A tryptophan on a β-strand marks this site on a GNAT-family acetyltransferase from Pediococcus damnosus, with a helix and a run of charged residues nearby. The binder is a nanobody, numbered sequentially along its chain. Every structure and binding outcome here is a computed prediction, with no assay behind it.

Target: MKNLQTKNYELHFPVQSDVDILFRYRSNIEIAHSEGRIPDKSRQETAKFLTQLLSKIDAGIVNYWLISDHTKNHLGGISIWGFNQEKTEAEVGYDILPKFQGKGVISEVFPEIEQYAFTVLKLQKLSVYTSKIDILSQHILRKNHYRLIEHWIEKNLKGEPTDMFHFAKTIEEYQK

Starting nanobody: EVQLVESGGGLVQAGGSLRLSCVASGIDLFNGLTAWYRQPPGNERDWVATILGDVAVYADSVKGRFTVSRDNAKNTLYLQMNSLEPEDTATYYCWDKENMIWGQGTLVTVSS

Predicted complex (target, then binder):
């Protein structure tokens, strides 16, 4: 796995020294709640998370990049994960800190992650899962010619129905 | 090795029960949201249940029949399935959001 870059952003392989930046993010109660996770209560919990993440990266189970701008602000993360047994299919996941959302970060970095998935990882199919209410993610996916191939209903932790969408693109579609 | 492994599937008659297990190795299962999904033969994936801490939510089709639970000491997520029906036939997958990992699946077949 290697660092990537775009015009305005750097995509960095995580290292143990990233723990303090991650702790500020992961201990924030509002962010954790919005992401459906329990906030980290100590730096040691975040250090454990980061150690496990680095182990998964080393095992080839996850590809994960931290996103920063040229002034070294950490904006969020983007990943390729969820490989099938044959290592021919995977998913993209991403999150951007609330104060950096709506600035086109994912729109700029997503094509680089897609290129890495199809040309370096040699995937046959790349998927993204999002909700009906996540209009920005749907826009990015349609702009990049992803097709909606599945729809189902889940419940959020409040028990409210949520429409979930599965968008996908194949290597053949990418090469056109 | 870092993985999730489901087990406990098999053939059962309608009205019967099964308990599925999802065992995590090389990672800690309990820092975030975990879930069960299922894929019926020839059909799209269905959401079954989600758990975060002590809060669990269920699909309407399984509510009252299925119970999700966790055992921190064993690093294991469970799905207790009671009053099984032929429509519950599927491959069942566990998923952990925090660790960004799916299990390999376990097949449940419910005969009429």
């Amino acid at each position: 796995m290697k660092n990537l870059q775009t015009k305005n952003y750097e995509l960095h392989f995580p290292v143990q020294s990233d723990v303090d930046i991650l702790f500020r993010y992961r201990s924030n109660i509002e962010i954790a709640h919005s992401e459906g996770r329990i906030p980290d209560k100590s730096r040691q919990e975040t250090a454990k998370f980061l150690t496990q993440l680095l182990s998964k990266i080393d095992a080839g189970i996850v590809n994960y990049w931290l996103i920063s701008d040229h002034t070294k602000n950490h904006l969020g993360g983007i990943s390729i994960w969820g490989f099938n047994q044959e290592k021919t299919e995977a998913e993209v996941g991403y999150d951007i800190l609330p104060k950096f959302q709506g600035k086109g970060v994912i729109s700029e970095v997503f094509p680089e992650i897609e290129q890495y998935a199809f040309t370096v990882l040699k995937l046959q199919k790349l998927s993204v899962y999002t909700s009906k209410i996540d209009i920005l993610s749907q826009h990015i996916l349609r702009k990049n010619h992803y097709r909606l191939i599945e729809h189902w209903i889940e419940k959020n932790l409040k028990g409210e129905p949520t429409d979930m969408f599965h968008f996908a693109k194949t290597i053949e579609e990418y090469q056109k | 090795e870092v993985q999730l492994v489901e087990s406990g599937g098999g053939l059962v008659q309608a009205g019967g029960s099964l308990r599925l297990s999802c065992v995590a190795s090389g990672i800690d299962l309990f820092n975030g949201l975990t879930a069960w999904y299922r894929q019926p033969p020839g059909n799209e994936r269905d959401w079954v249940a989600t758990i975060l801490g002590d809060v669990a939510v269920y699909a309407d089709s399984v509510k009252g029949r299925f119970t999700v639970s966790r055992d921190n000491a064993k690093n294991t997520l469970y799905l207790q399935m009671n009053s099984l029906e032929p429509e519950d036939t599927a491959t069942y997958y566990c998923w952990d959001k925090e660790n960004m990992i799916w299990g390999q699946g376990t097949l449940v077949t419910v005969s009429s």

At the outset, the nanobody's CDR3 covers target Trp81 and reaches the helix bearing Phe49 and Lys56, while CDR2 rests against target Lys155 and Leu157. Each round mutates the best design so far, called the current lead.

The first round scores N99Y, in CDR3, against the starting design, and predicted binding is far worse. Asn99 hydrogen-bonds to target Lys56 through both backbone and side chain. Tyrosine removes the amide, but the variant has no reliable pose from which to read a cause.

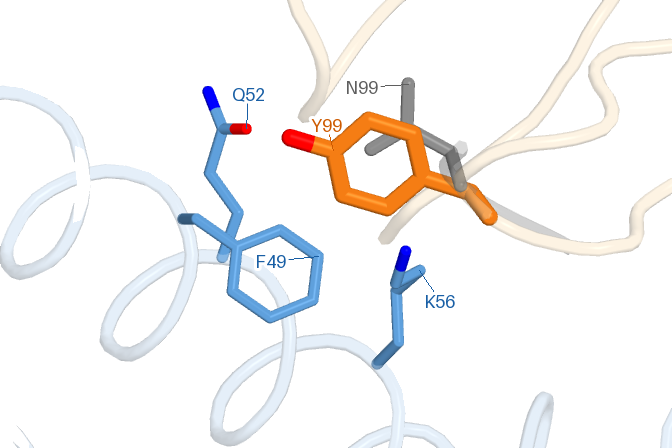
N99Y overlaid on the earlier pose near target Phe49, Gln52 and Lys56, with the old side chain gray, the new one orange and target residues blue. In every panel, a dashed line is a polar contact in that particular model; the description keeps to bonds found in a majority of the models.

The binder bearing V57E and N99L is predicted to engage the target less tightly than the current lead. In CDR2, Glu57 keeps valine's packing on target Lys155 and Leu157 and adds Gly159. Leu99 retains only the backbone bond to target Lys56, so the lost side-chain bond may contribute.

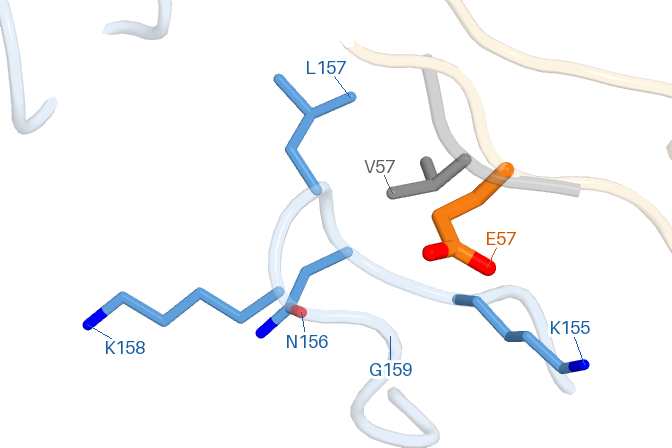
V57E beside target Lys155, Leu157 and Gly159.

With L52V and N99Y, the modelled complex weakens greatly. Leu52, in CDR2, normally packs on target Gly36, Arg37, Ile38 and Leu157. No dependable pose emerges, and since N99Y alone fares similarly, the round says little about valine.

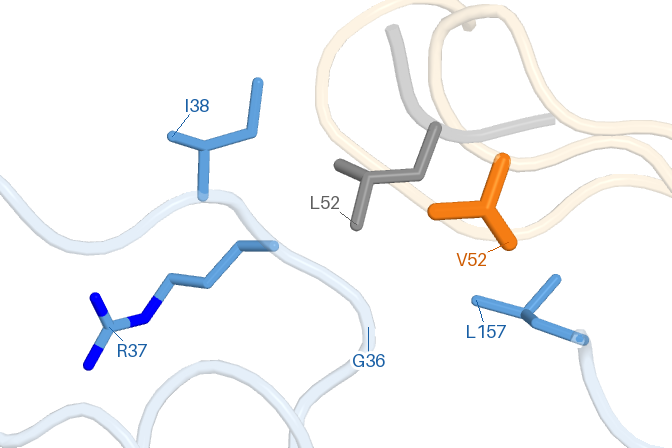
L52V near target Gly36, Arg37, Ile38 and Leu157.

The D28N and T50Y variant is judged a far worse binder in prediction. Asparagine removes the charge with which Asp28, in CDR1, pairs with target Lys48, and tyrosine adds bulk where Thr50, in CDR2, grazes target Leu157. Without a credible pose, their effects cannot be separated.

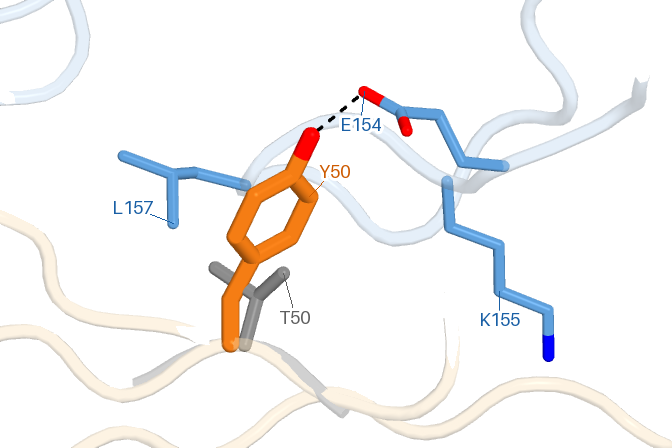
T50Y near target Glu154, Lys155 and Leu157.

A binder carrying V57F and E98H is expected to hold far less tightly. Phenylalanine enlarges the side chain against target Lys155 and Leu157, while histidine removes the CDR3 acid that pairs with target Arg26. Either could matter, but the pose is too uncertain to tell.

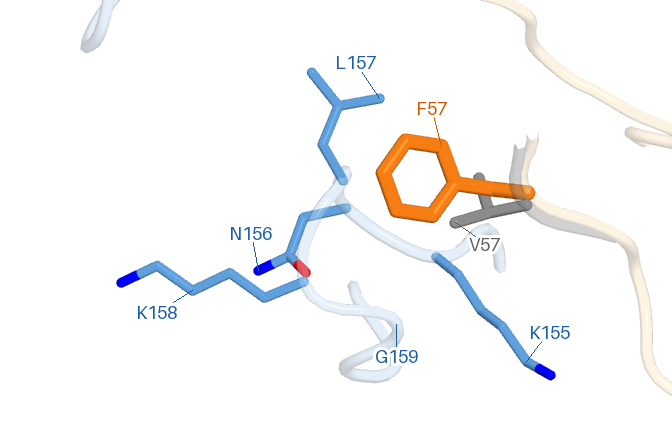
V57F overlaid on the earlier pose near target Lys155 and Leu157.

Owing to L33R and L52V, the predicted complex strengthens, and this variant becomes the current lead. Arg33, in CDR1, only brushes target Gly36, as leucine did. Val52 keeps target Gly36 and Leu157 but releases Arg37 and Ile38, and the nanobody's Glu98 now packs on Arg37 instead of Phe49. These contacts do not clearly explain the gain.

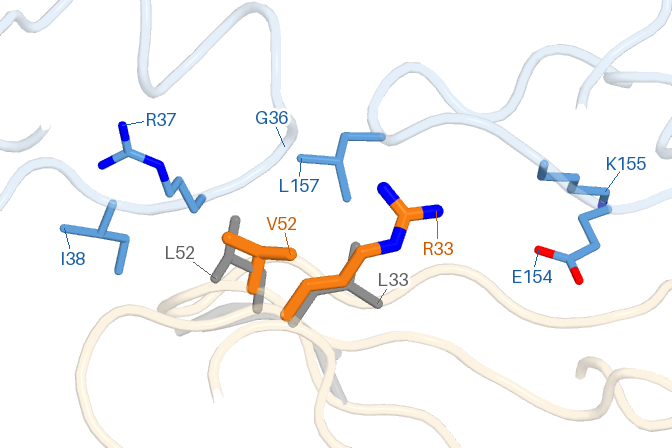
L52V and L33R with target Gly36, Arg37, Ile38, Glu154 and Leu157.

Scored against this lead, E98M with M100F gives worse predicted binding. Phe100 keeps methionine's contacts with target Val62, Tyr64 and Trp81 and adds Phe49 and Leu53. Met98, however, can only pack on target Arg26, which suggests that extra hydrophobic contact does not repay a lost salt bridge.

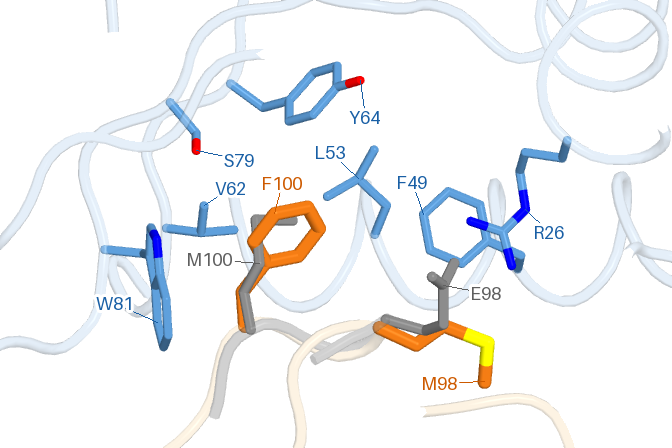
M100F and E98M among target Arg26, Phe49, Leu53, Tyr64 and Trp81.

The binder bearing N31L and V55L is modelled as engaging much less tightly. In CDR1, position 31 loses its backbone hydrogen bond to target Ile38 and merely skims Gln52. In CDR2, Leu55 loses valine's packing on target Leu157. Larger hydrophobic side chains here yield less contact.

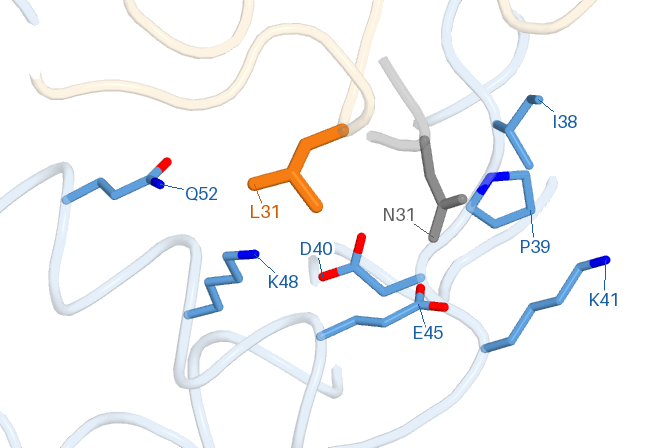
N31L near target Ile38, Lys48 and Gln52.

With D28Y and I101Y, the computed complex weakens. Asp28 forms a salt bridge with target Lys48 and a hydrogen bond to Gln52, whereas tyrosine hardly reaches Gln52. Tyr101, in CDR3, gives up isoleucine's faint contact with target Trp81. The lost polar bonds are a plausible cost.

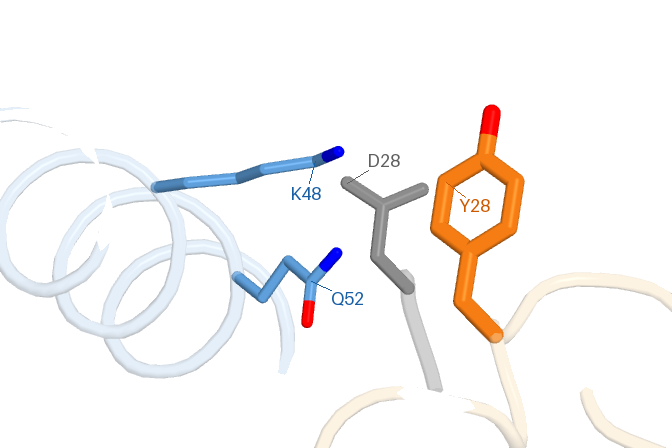
D28Y beside target Lys48 and Gln52.

The V57S and N99Y variant is predicted to bind better, and it becomes the current lead. Where valine packed on target Lys155, Asn156 and Leu157, Ser57 lies against Glu154 and hydrogen-bonds to the Lys155 backbone. Tyr99 packs on target Phe49 and keeps the backbone bond to Lys56. The pose shifts: the nanobody's Arg33 and Glu44 pair with target Glu154 and Lys125, while Asp28 leaves target Lys48. Since N99Y alone did poorly in the starting design, its effect appears to depend on the other mutations present.

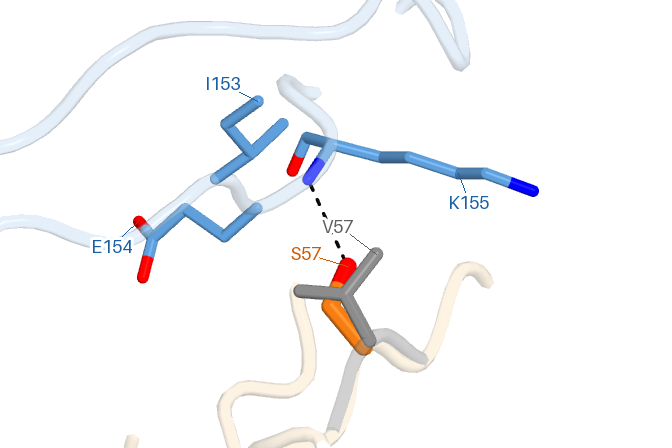
V57S beside target Ile153, Glu154 and Lys155, with the old binder overlaid on the new pose.

A binder carrying A56P and E98D is expected to engage about as tightly as the current lead, which is retained. Pro56, in CDR2, brushes target Lys155 just as alanine did. Asp98 keeps the salt bridge to target Arg26 and adds one to Arg37, so a shorter acid seems adequate.

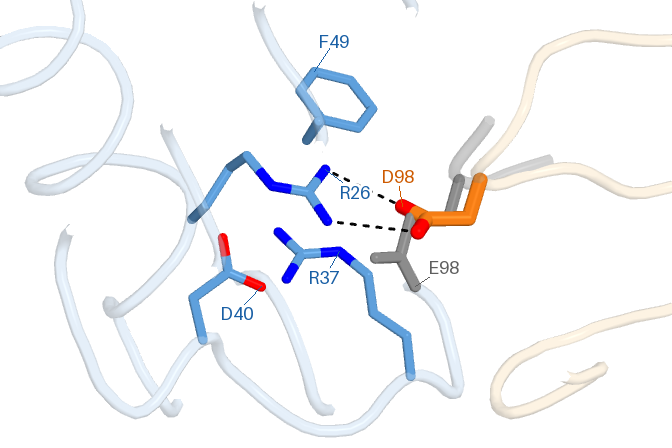
E98D among target Arg26, Arg37, Asp40 and Phe49.

Owing to S57Q and D96E, the modelled complex weakens sharply. The longer Gln57 bonds to the backbone of target Leu157 instead of Lys155, and Glu96, in CDR3, loses aspartate's light touch on target Trp81. The pose moves and the nanobody's Glu44 parts from target Lys125, suggesting that serine's small size helps maintain the lead's orientation.

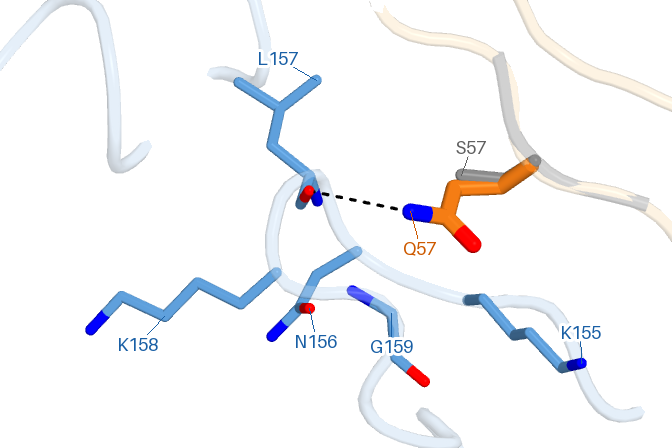
S57Q near target Lys155, Leu157 and Gly159, with the old binder overlaid on the new pose.

E98M with Y99F is judged far worse in predicted binding. Met98 scarcely contacts target Arg26, its former salt-bridge partner. Phe99 keeps the backbone bond to target Lys56 but packs on Gln52 instead of Phe49. As before, the loss of the acid is a likely contributor.

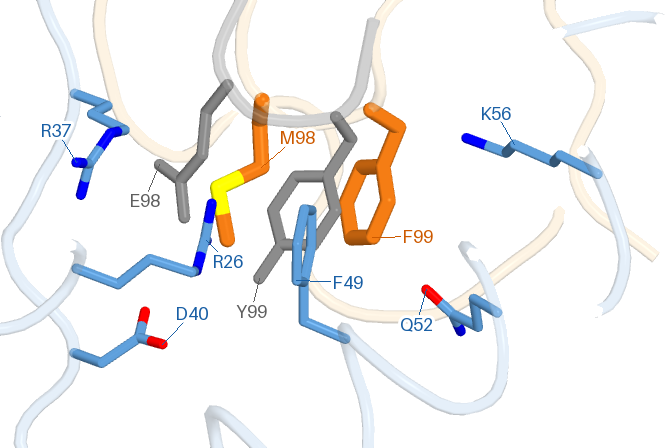
E98M and Y99F near target Arg26, Phe49, Gln52 and Lys56.

The binder bearing V55K is predicted to engage far less tightly. Val55 packs on target Lys155 and Gly159. A lysine would bring positive charge toward target Lys155 and Lys158, but with no trustworthy pose, repulsion remains a conjecture.

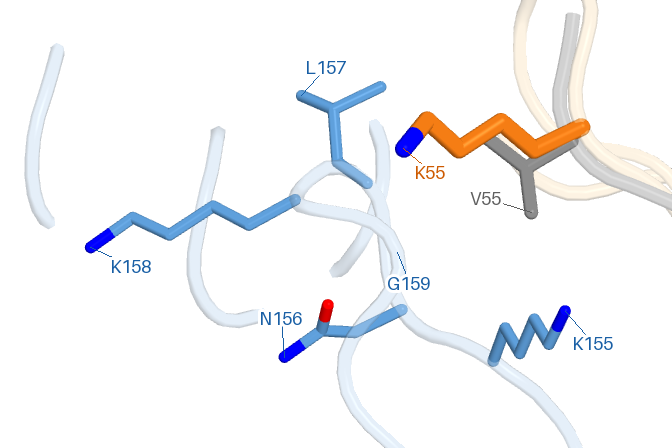
V55K overlaid on the earlier pose near target Lys155, Lys158 and Gly159.

Owing to W95S, in CDR3, the computed complex strengthens, giving a new current lead. Trp95 packs on target Trp81, which serine only grazes. The nanobody's Lys97, however, now packs on target Trp81 and Tyr129 and forms a salt bridge with Glu91. Removing the bulky ring probably makes room for a residue that offers both packing and charge.

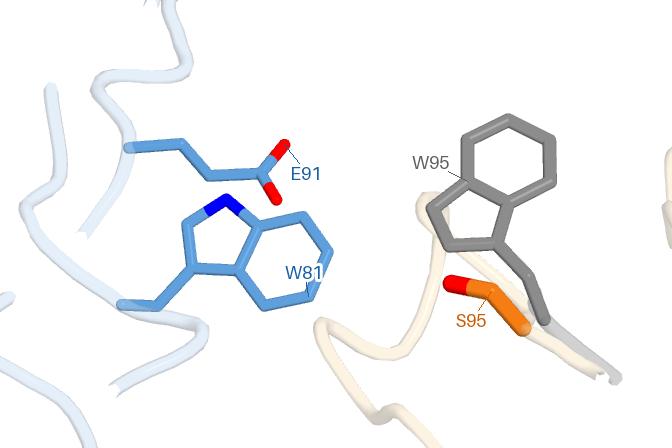
W95S beside target Trp81 and Glu91.

Against this lead, V52L with S57V is judged to have far worse predicted binding. Both restore starting residues. Leu52 returns to target Arg37 and Ile38, and Val57 trades serine's hydrogen bond for packing on target Lys155 through Leu157. The pose shifts, recovering some early contacts but separating the nanobody's Glu44 from target Lys125 and Ile149.

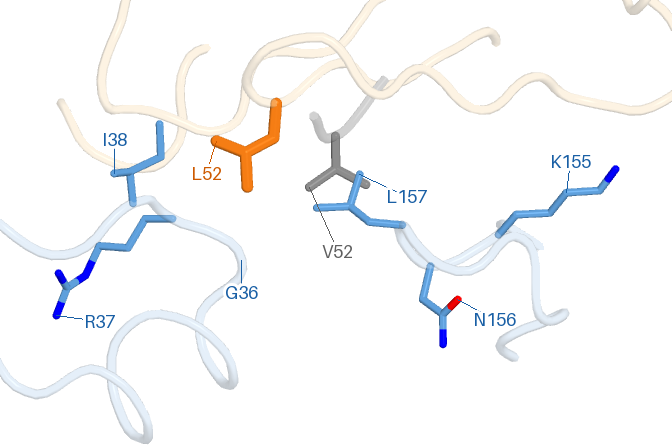
V52L near target Arg37, Ile38 and Leu157.

A binder carrying K97L and Y99V is expected to hold less tightly. Leu97 still packs on target Trp81 and Tyr129 but cannot pair with Glu91. Val99 keeps the backbone bond to target Lys56 but no longer reaches Phe49. Either loss could account for the decline.

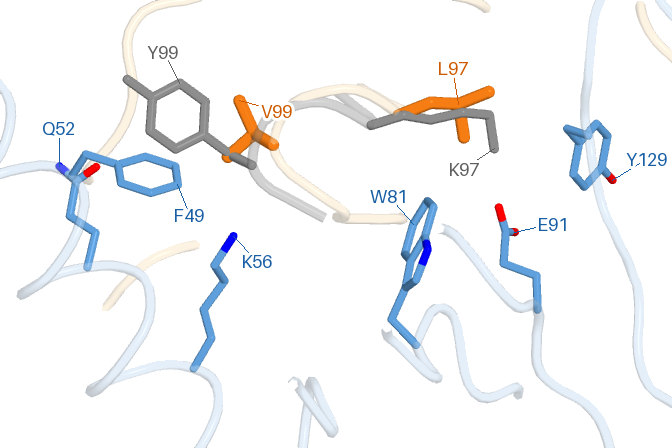
K97L and Y99V with target Phe49, Lys56, Trp81, Glu91 and Tyr129.

With G26V and I27K, in CDR1, the modelled complex holds about as before, and the current lead stays. Val26 loses glycine's backbone bond to target Gln52, and Lys27 loses isoleucine's slight contact with the same residue. This edge of the interface appears to contribute little.

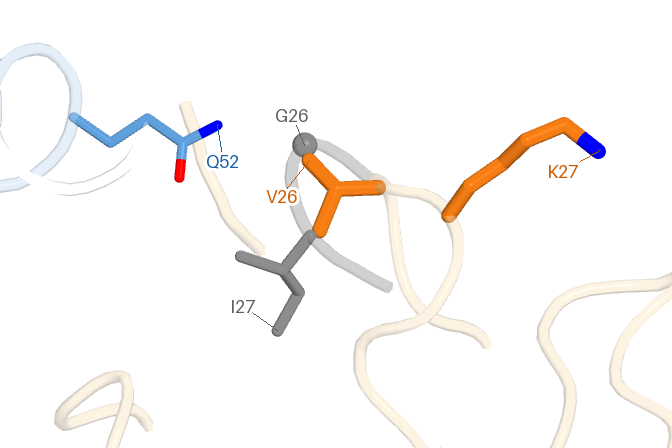
G26V and I27K beside target Gln52.

The best design overall is the lead that arose with W95S, carrying L33R, L52V, V57S, W95S and N99Y. Its predicted binding is far better than that of the start, and its interface is modelled with confidence.

Final nanobody: EVQLVESGGGLVQAGGSLRLSCVASGIDLFNGRTAWYRQPPGNERDWVATIVGDVASYADSVKGRFTVSRDNAKNTLYLQMNSLEPEDTATYYCSDKEYMIWGQGTLVTVSS

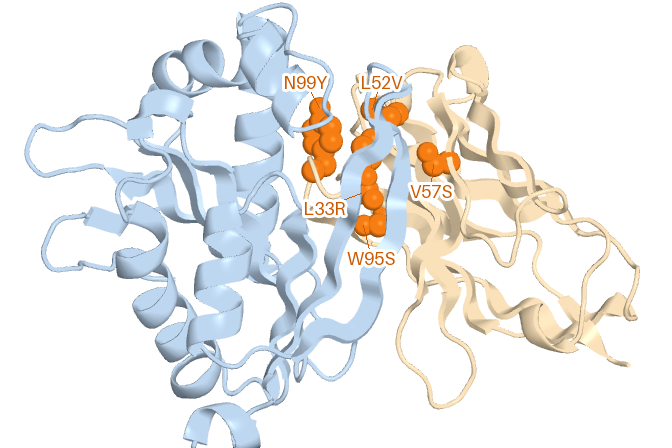
The final complex, with the target pale blue, the nanobody pale orange and side chains that differ from the start as orange spheres.

The predictions favor a CDR3 that combines packing with matched charges. A small residue at nanobody position 95 appears to let Lys97 lie on target Trp81 and Tyr129 and pair with Glu91. Position 98 favors an acid facing target Arg26. In the final pose, Tyr99 supplies a ring for target Phe49, while Met100 covers target Val62, Tyr64 and Trp81, and Trp102 meets Trp81 and Glu91.

Along the target's stretch from Ile149 to Leu157, the predictions favor compact CDR2 residues: valines at 52 and 55, and a serine at 57 that bonds to the target backbone. Framework Tyr37 and Trp47 pack on target Trp152, and the nanobody's Arg33 and Glu44 complement target Glu154 and Lys125. The models disfavor lysine at 55, larger residues at 57, and the loss of charge at 97 or 98. Except for lysine at 55, these cautions rest on paired mutations and are correspondingly less certain.